# A nanobody against a strand and helix of NapD

The nanobody covered a largely nonpolar patch on NapD, a chaperone from Alphaproteobacteria. The patch comprised a β-strand, the loop following it and a neighbouring helical stretch, with acidic side chains at its margins.

Target sequence: MPDPERAAAEPLGVISSLVVQARPERLAEIVDAIQARSDAEIAAMDPVGKLVVVLETASDRGLADATDALAALPGVLSVALVYHHSEPRAEGQAGLSPDWRAPR

Starting nanobody: QVQLQESGGGLVQPGGSLRLSCAASGRTDSTYFMGWFRQAPGKGREFVASILWSSGYTDYTDSVKGRFTISRDNAKNTMYLQMNNLKPEDTATYYCARLELWRRGLTEEDVDHWGQGTQVTVSS

Modelled complex:
Amino acid sequence: MPDPERAAAEPLGVISSLVVQARPERLAEIVDAIQARSDAEIAAMDPVGKLVVVLETASDRGLADATDALAALPGVLSVALVYHHSEPRAEGQAGLSPDWRAPR
Amino acid sequence: QVQLQESGGGLVQPGGSLRLSCAASGRTDSTYFMGWFRQAPGKGREFVASILWSSGYTDYTDSVKGRFTISRDNAKNTMYLQMNNLKPEDTATYYCARLELWRRGLTEEDVDHWGQGTQVTVSS
């Protein structure tokens, strides 16, 4: 049984929420940098520099790379993953069980 | 207690401009967001624009982008809304607002302090 799910892959494989702590005087630059990314959206922020950022990446590797990029922005003090949801593609589970909805 | 006083409203023809001001007084010893909401007759208050006081970061509702500019003057503790190319659908009471938190999809329930409002009427 061939496993064709690779051909159907789309960017919405991983949705994550991050809490970013930043120096409040740097918020404008940090917001601009986040908004320049195609994979990120700011969901909320407070005046003392806490941001909630939603990432949509194609893979866990993409999540790690985006997280590292955000952590490297000048003025960012920390980045913490607080929610992670993986939408499994039709995984290489041509396996014959009702396992089509792999957990996570 | 924070007190907010709007001014600058009036009657203007379509295509015209107005500048709203919001003077803040009282204790303002923490970083905060300020913003403008507006209420058209028969509708709820809707978000127009916000500014993070400390950094000057701004956000706008889509219908006013490119036409409205929010700004602040720290020395006067005053926020402004420059409204250009006004349209009849901009007719509303405009409220100055202070918020402790910004989130996507702001509503009037997110506002911690309101001003008393200033009327803007855009009519031919």

The binder's CDR3 loop lay along target residues E41 to D46, CDR1 met P47, and CDR2 reached L27, A28 and V31. Numbering is sequential along each chain and follows no antibody scheme. Every swap was made in the binder, on the current lead, and the residues it touched belong to NapD. All structures were predicted by computer, and outcomes were calculated from their interfaces rather than measured.

## The strand edge and its flanks

The first design carried Y57→F + R104→F. In CDR2, Y57 had rested on A28, V31 and M45. In CDR3, R104 had formed a salt bridge with E41, lain against A43 and hydrogen-bonded to the backbones of I42 and A43. Predicted binding was weaker. F57 preserved the tyrosine's contacts, but F104 kept only the main-chain bond to A43, suggesting that its ring offered nothing in return for the lost interactions.

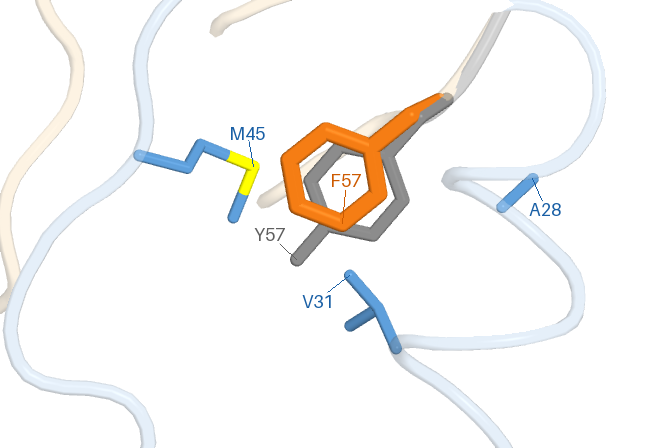
Y57→F beside A28, V31 and M45, with the old binder overlaid on the new pose, the old side chain gray, the new one orange and target residues blue. In every panel, a dashed line is a polar contact in that particular model; the text follows the consensus of the predictions, so the two can differ.

F33→S + L52→P replaced a CDR1 ring that covered M45, D46 and P47, and a CDR2 leucine touching L27 and P47. The ranking hardly moved, and the current lead stayed. S33 made no lasting contact and P52 met M45. The binder shifted, bringing its W53 against L27, M45 and D46, which may have compensated.

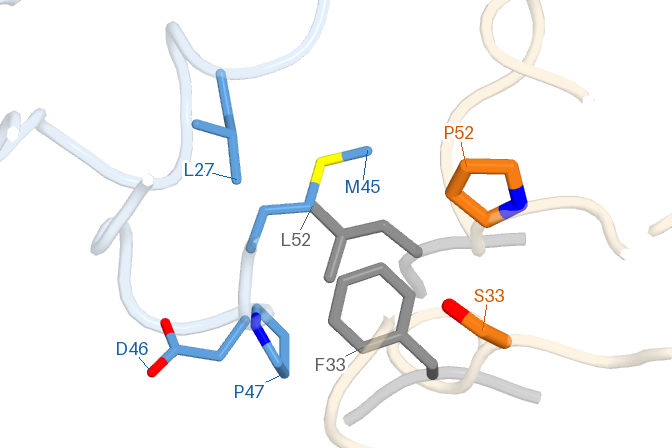
F33→S + L52→P with target L27, M45, D46 and P47.

Y57→F + R104→A revisited the tyrosine on the helix and the arginine paired with E41. Predicted binding was essentially unchanged, and neither swap was kept. F57 held the same partners, while A104 retained just the backbone bond to A43. The salt bridge therefore seemed dispensable, and alanine easier to accommodate here than phenylalanine.

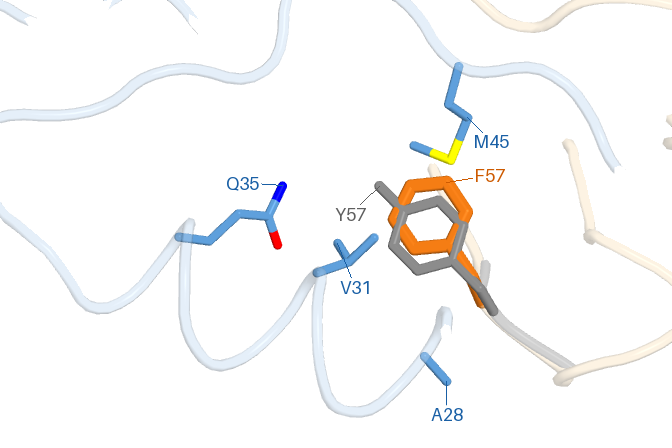
Y57→F with target A28, V31, Q35 and M45.

In F33→L + R104→P, the ring over M45 to P47 was exchanged along with the arginine on the strand. This design ranked about level with the start, which remained the current lead. L33 only grazed P47, and P104 leaned on A43 without the backbone bond, proline having no amide hydrogen to donate. The contacts did not explain why these losses were tolerated.

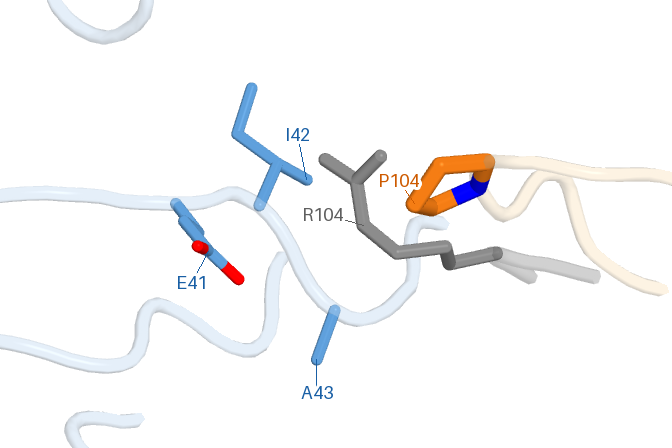
R104→P beside target E41, I42 and A43.

L101→D + R104→N altered two CDR3 residues, the leucine against D46 and the arginine reaching E41. The pair was predicted to weaken binding greatly, and no reliable pose emerged. Adding a carboxylate while removing a positive charge may have suited this acid-flanked strand poorly.

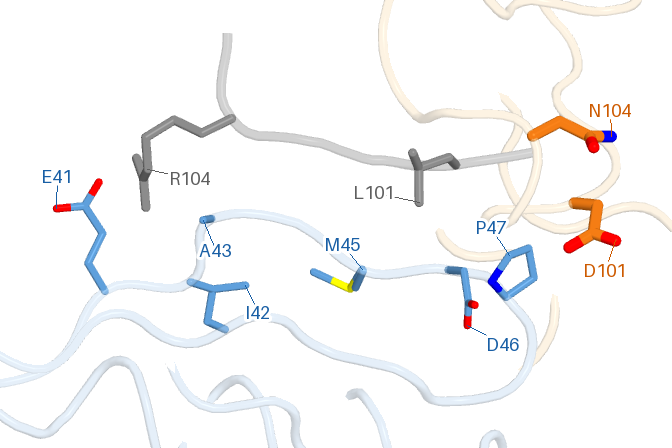
L101→D + R104→N laid onto the earlier pose, near target E41 to A43 and M45 to P47.

T31→F + E100→W enlarged two peripheral residues: T31 in CDR1 had brushed P47, and E100 in CDR3 had brushed D46 and P47. The design ranked worse. F31 gained packing against P24 and P47, but W100 merely skimmed P47, and binder R104 lost its bond to I42. The added bulk may have disturbed the seating of CDR3.

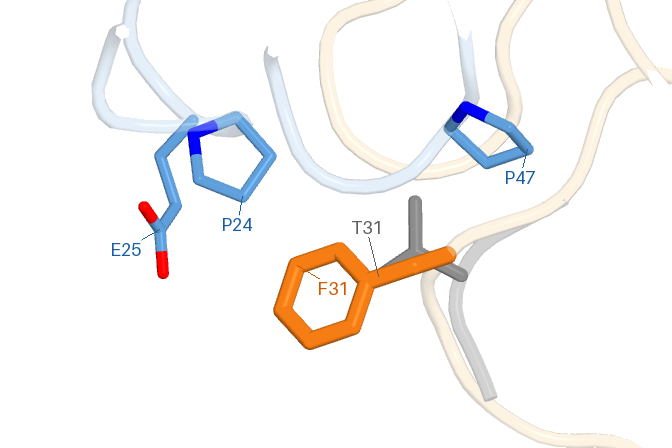
T31→F near target P24, E25 and P47, with the old binder overlaid on the new pose.

Y57→F + R104→P changed the tyrosine over A28, V31 and M45 and the arginine spanning E41 to A43. Predicted binding was stronger, and both swaps entered the current lead. F57 kept those contacts and P104 settled against I42 and A43, although binder W102 lost its packing on A44. Proline may have stiffened the loop while fitting this nonpolar stretch, but neither swap was tested alone.

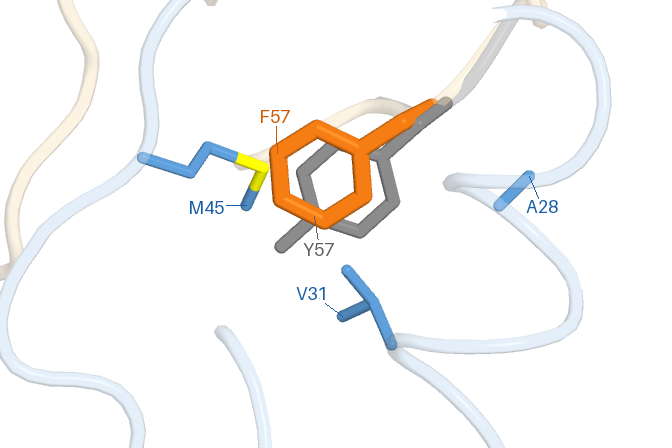
Y57→F against target A28, V31 and M45, with the old binder overlaid on the new pose.

## Around the P47 loop and the helix

E100→K + G105→H reversed a charge at the fringe of D46 and P47 and replaced a CDR3 glycine that had no stable partner. It ranked far worse than the current lead. K100 grazed P47, H105 found no partner either, and binder F57 slipped off A28. Such modest contact changes left the size of the loss unexplained.

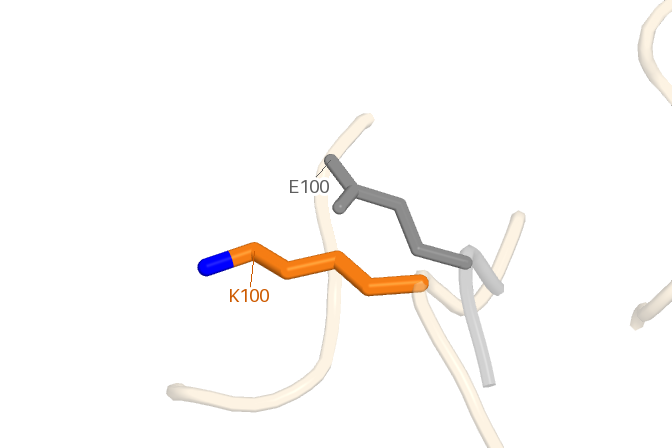
E100→K, with no target residue near enough to draw.

S55→N + E100→L changed the same glutamate and a CDR2 serine lying against E25 and L27. Predicted binding was much weaker, even though N55 hydrogen-bonded to the backbone of P24. L100 lightly touched P47. Every design replacing E100 had lost ground, hinting that it supported the binder's own loop conformation, though each carried another swap.

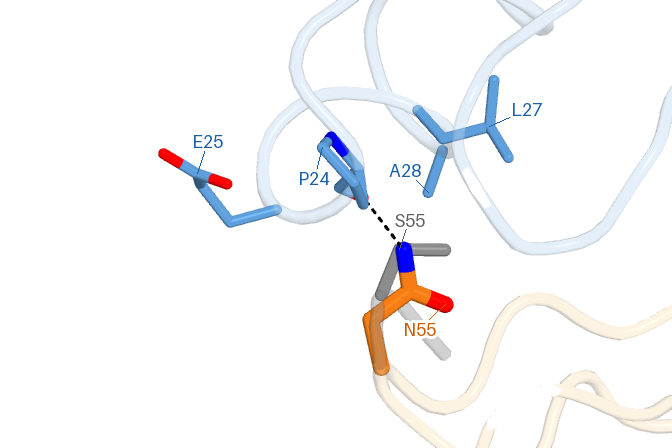
S55→N with target P24, E25, L27 and A28.

F33→R + F57→L removed two rings bordering M45, one also on P47 and the other on the helix. The swaps were predicted to destabilize the complex severely, and the binder could not be placed with confidence. Loss of aromatic cover around the methionine was a plausible cause.

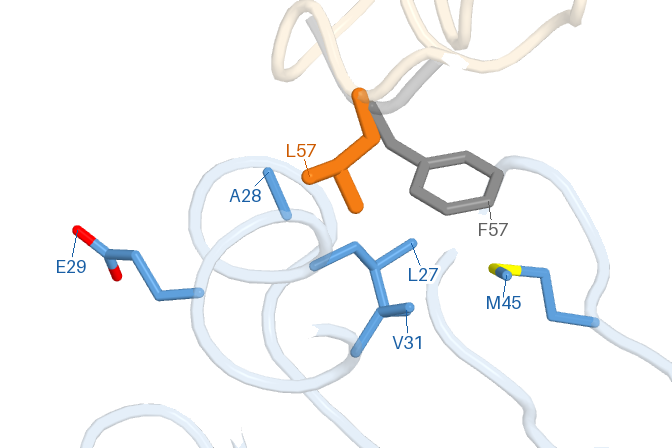
F57→L laid onto the earlier pose, near target L27, A28, V31 and M45.

Y32→K + L101→F involved light contacts, those of CDR1's Y32 with P47 and of L101 with A44 to D46. This design ranked worse. F101 pressed against D46, while K32 stayed at the edge of P47. A larger nonpolar group beside a carboxylate may have gained little, or the tyrosine may have supported its loop.

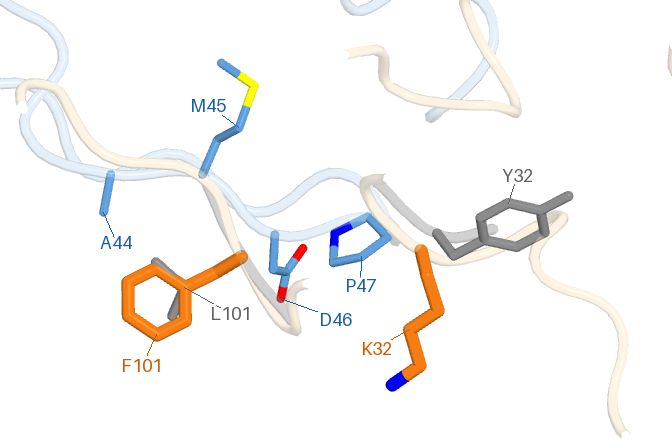
Y32→K + L101→F beside target A44 to P47.

T31→V + F57→Y replaced a threonine skimming P47 and V48 and restored the hydroxyl to the ring on the helix. Predicted binding weakened. V31 packed more closely on both residues, and Y57 retained A28, V31 and M45. The hydroxyl may have been costly to shield from water, although the valine's effect could not be separated.

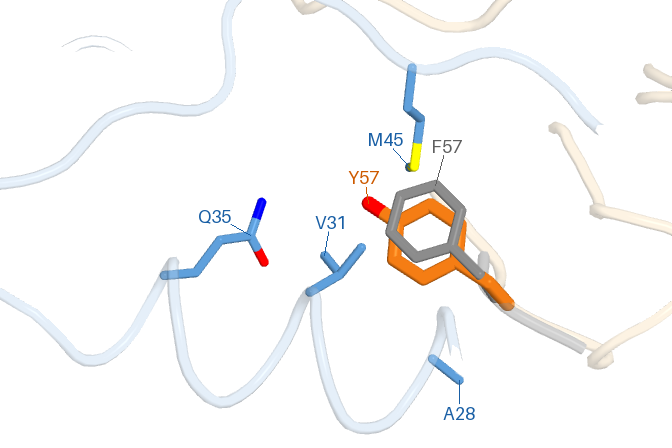
F57→Y with target A28, V31, Q35 and M45.

F33→L + R103→N exchanged the ring over M45 to P47 and a CDR3 arginine resting on A44. The design ranked far worse and gave no dependable pose. Leucine at 33 had been tolerated earlier, casting suspicion on the loss of R103 or on the combination.

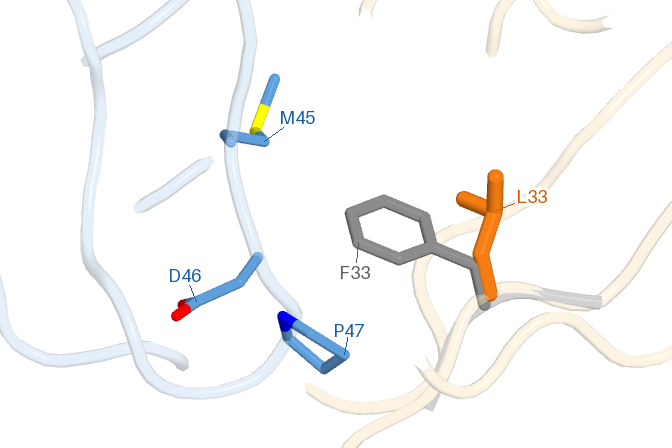
F33→L laid onto the earlier pose, beside target M45, D46 and P47.

## The helical face and M45

L52→E + T58→E put acids into CDR2, where L52 had touched L27 and P47 and T58 had no persistent contact. Predicted binding stayed about the same, and the current lead was retained. E52 still met L27, perhaps through its methylene groups, while binder T31 gained packing on P47.

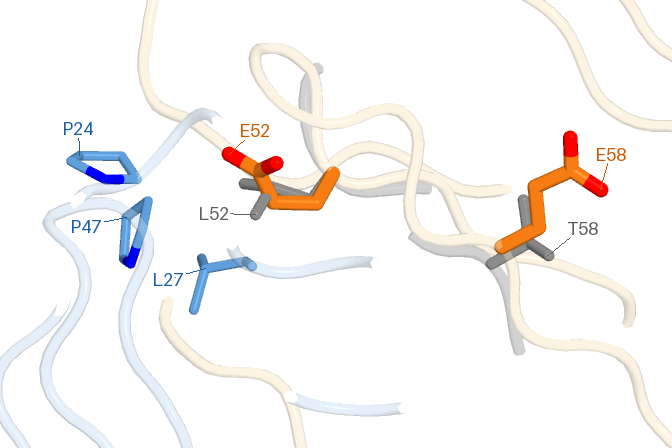
L52→E + T58→E with target P24, L27 and P47.

T31→F + F57→V enlarged the residue skirting P47 and V48 and shrank the one spanning A28, V31 and M45. Together they were predicted to weaken binding. F31 reached P24, P47 and V48, but V57 held only A28, and binder L52 left L27. Packing at the rim apparently could not replace packing at the centre.

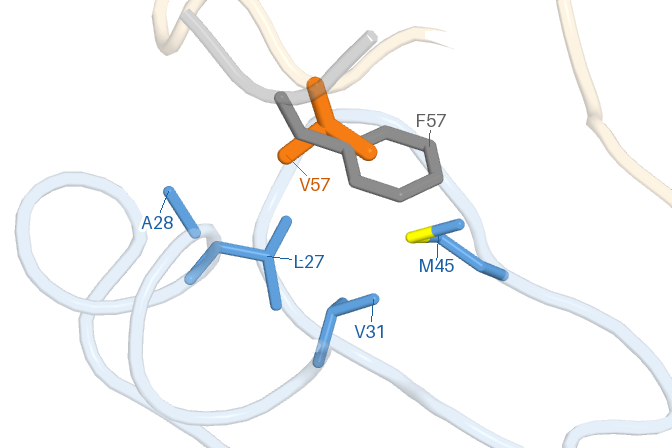
F57→V with target L27, A28, V31 and M45.

F33→G + W102→Y changed the ring over M45 to P47 and the CDR3 tryptophan, which lay on I42 and M45 and shared a main-chain hydrogen bond with M45. Predicted binding was far weaker, with no trustworthy pose. Shrinking both side chains probably removed much of the hydrophobic contact.

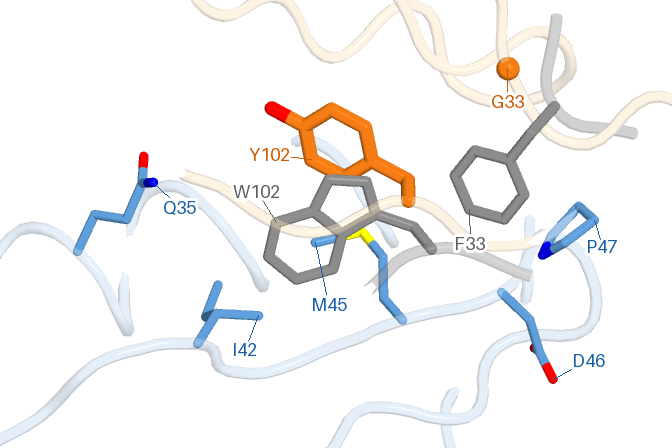
F33→G + W102→Y laid onto the earlier pose, near target Q35, I42 and M45 to P47.

S55→G + F57→R trimmed the serine beside E25 and L27 and put a charge in place of the ring on A28, V31 and M45. It ranked far worse. R57 kept V31, formed a salt bridge with D32 and hydrogen-bonded to Q35, but gave up A28 and M45, while binder L52 lost P47. The polar links seemed a poor trade for nonpolar packing.

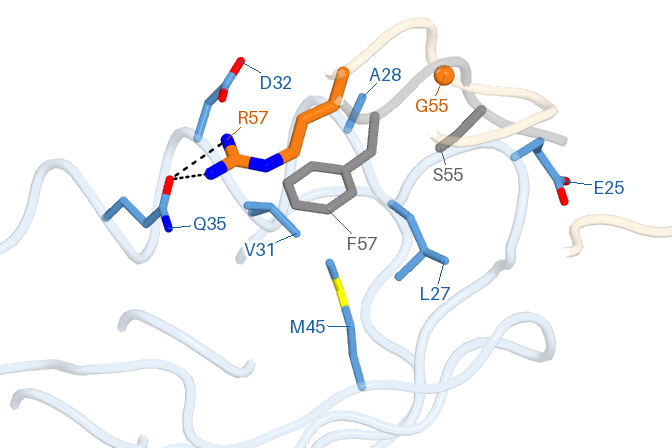
S55→G + F57→R with target E25, L27, A28, V31, D32, Q35 and M45.

S55→G + G105→H paired removal of that serine's side chain, next to E25 and L27, with replacement of the unengaged CDR3 glycine. The swaps were predicted to stabilize the complex, and both were kept. G55 only brushed P24, and H105 had no steady partner. Binder F57 gained L27 as L52 released it, and P104 lost A43. Glycine may have let CDR2 settle differently, but the credit could not be divided. Each swap had also appeared in a much poorer design, which implicated its earlier companion, F57→R or E100→K.

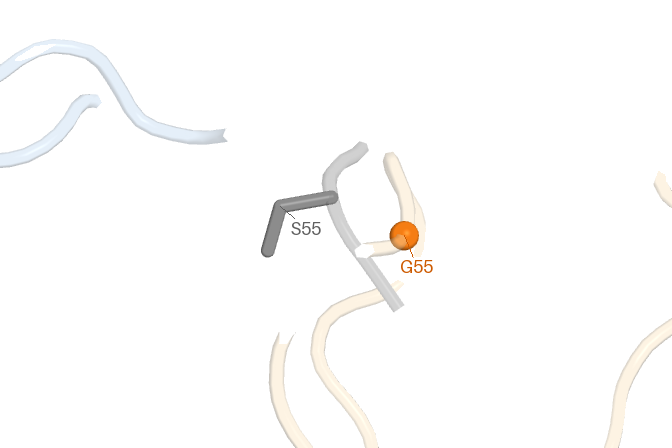
S55→G with the old binder overlaid on the new pose and no target residue near enough to draw.

## What the NapD surface favored

The best design combined S55→G + Y57→F + R104→P + G105→H. It ranked far better than the start, and its interface was predicted with confidence.

Final nanobody: QVQLQESGGGLVQPGGSLRLSCAASGRTDSTYFMGWFRQAPGKGREFVASILWSGGFTDYTDSVKGRFTISRDNAKNTMYLQMNNLKPEDTATYYCARLELWRPHLTEEDVDHWGQGTQVTVSS

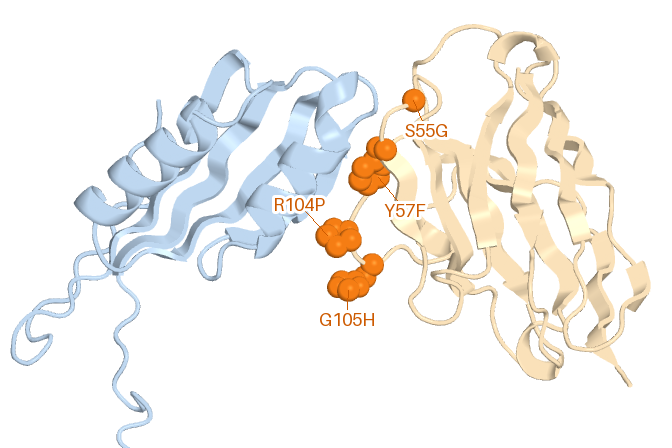
The final complex, with NapD pale blue, the binder pale orange and side chains that differ from the start as orange spheres.

The predictions favored aromatic side chains surrounding target M45. Binder F33 also covered D46 and P47, F57 spanned L27, A28 and V31, and W102 met V31 and I42 while bonding to the M45 backbone. Smaller nonpolar binder residues completed the interface: L52 on P47, L101 on D46 and P104 on I42. Glycine at 55 and histidine at 105 were favored as a pair, as was leaving E100 and R103 in place.

With the caution that every swap had a companion, the predictions argued against aliphatic or positively charged residues at binder position 57, phenylalanine at 104, aspartate or phenylalanine at 101, and shrinking the aromatic cluster at two positions at once. Designs that added packing at 31 or a salt bridge at 57 still ranked worse, suggesting that close nonpolar fit around M45 mattered more than extra contacts at the rim.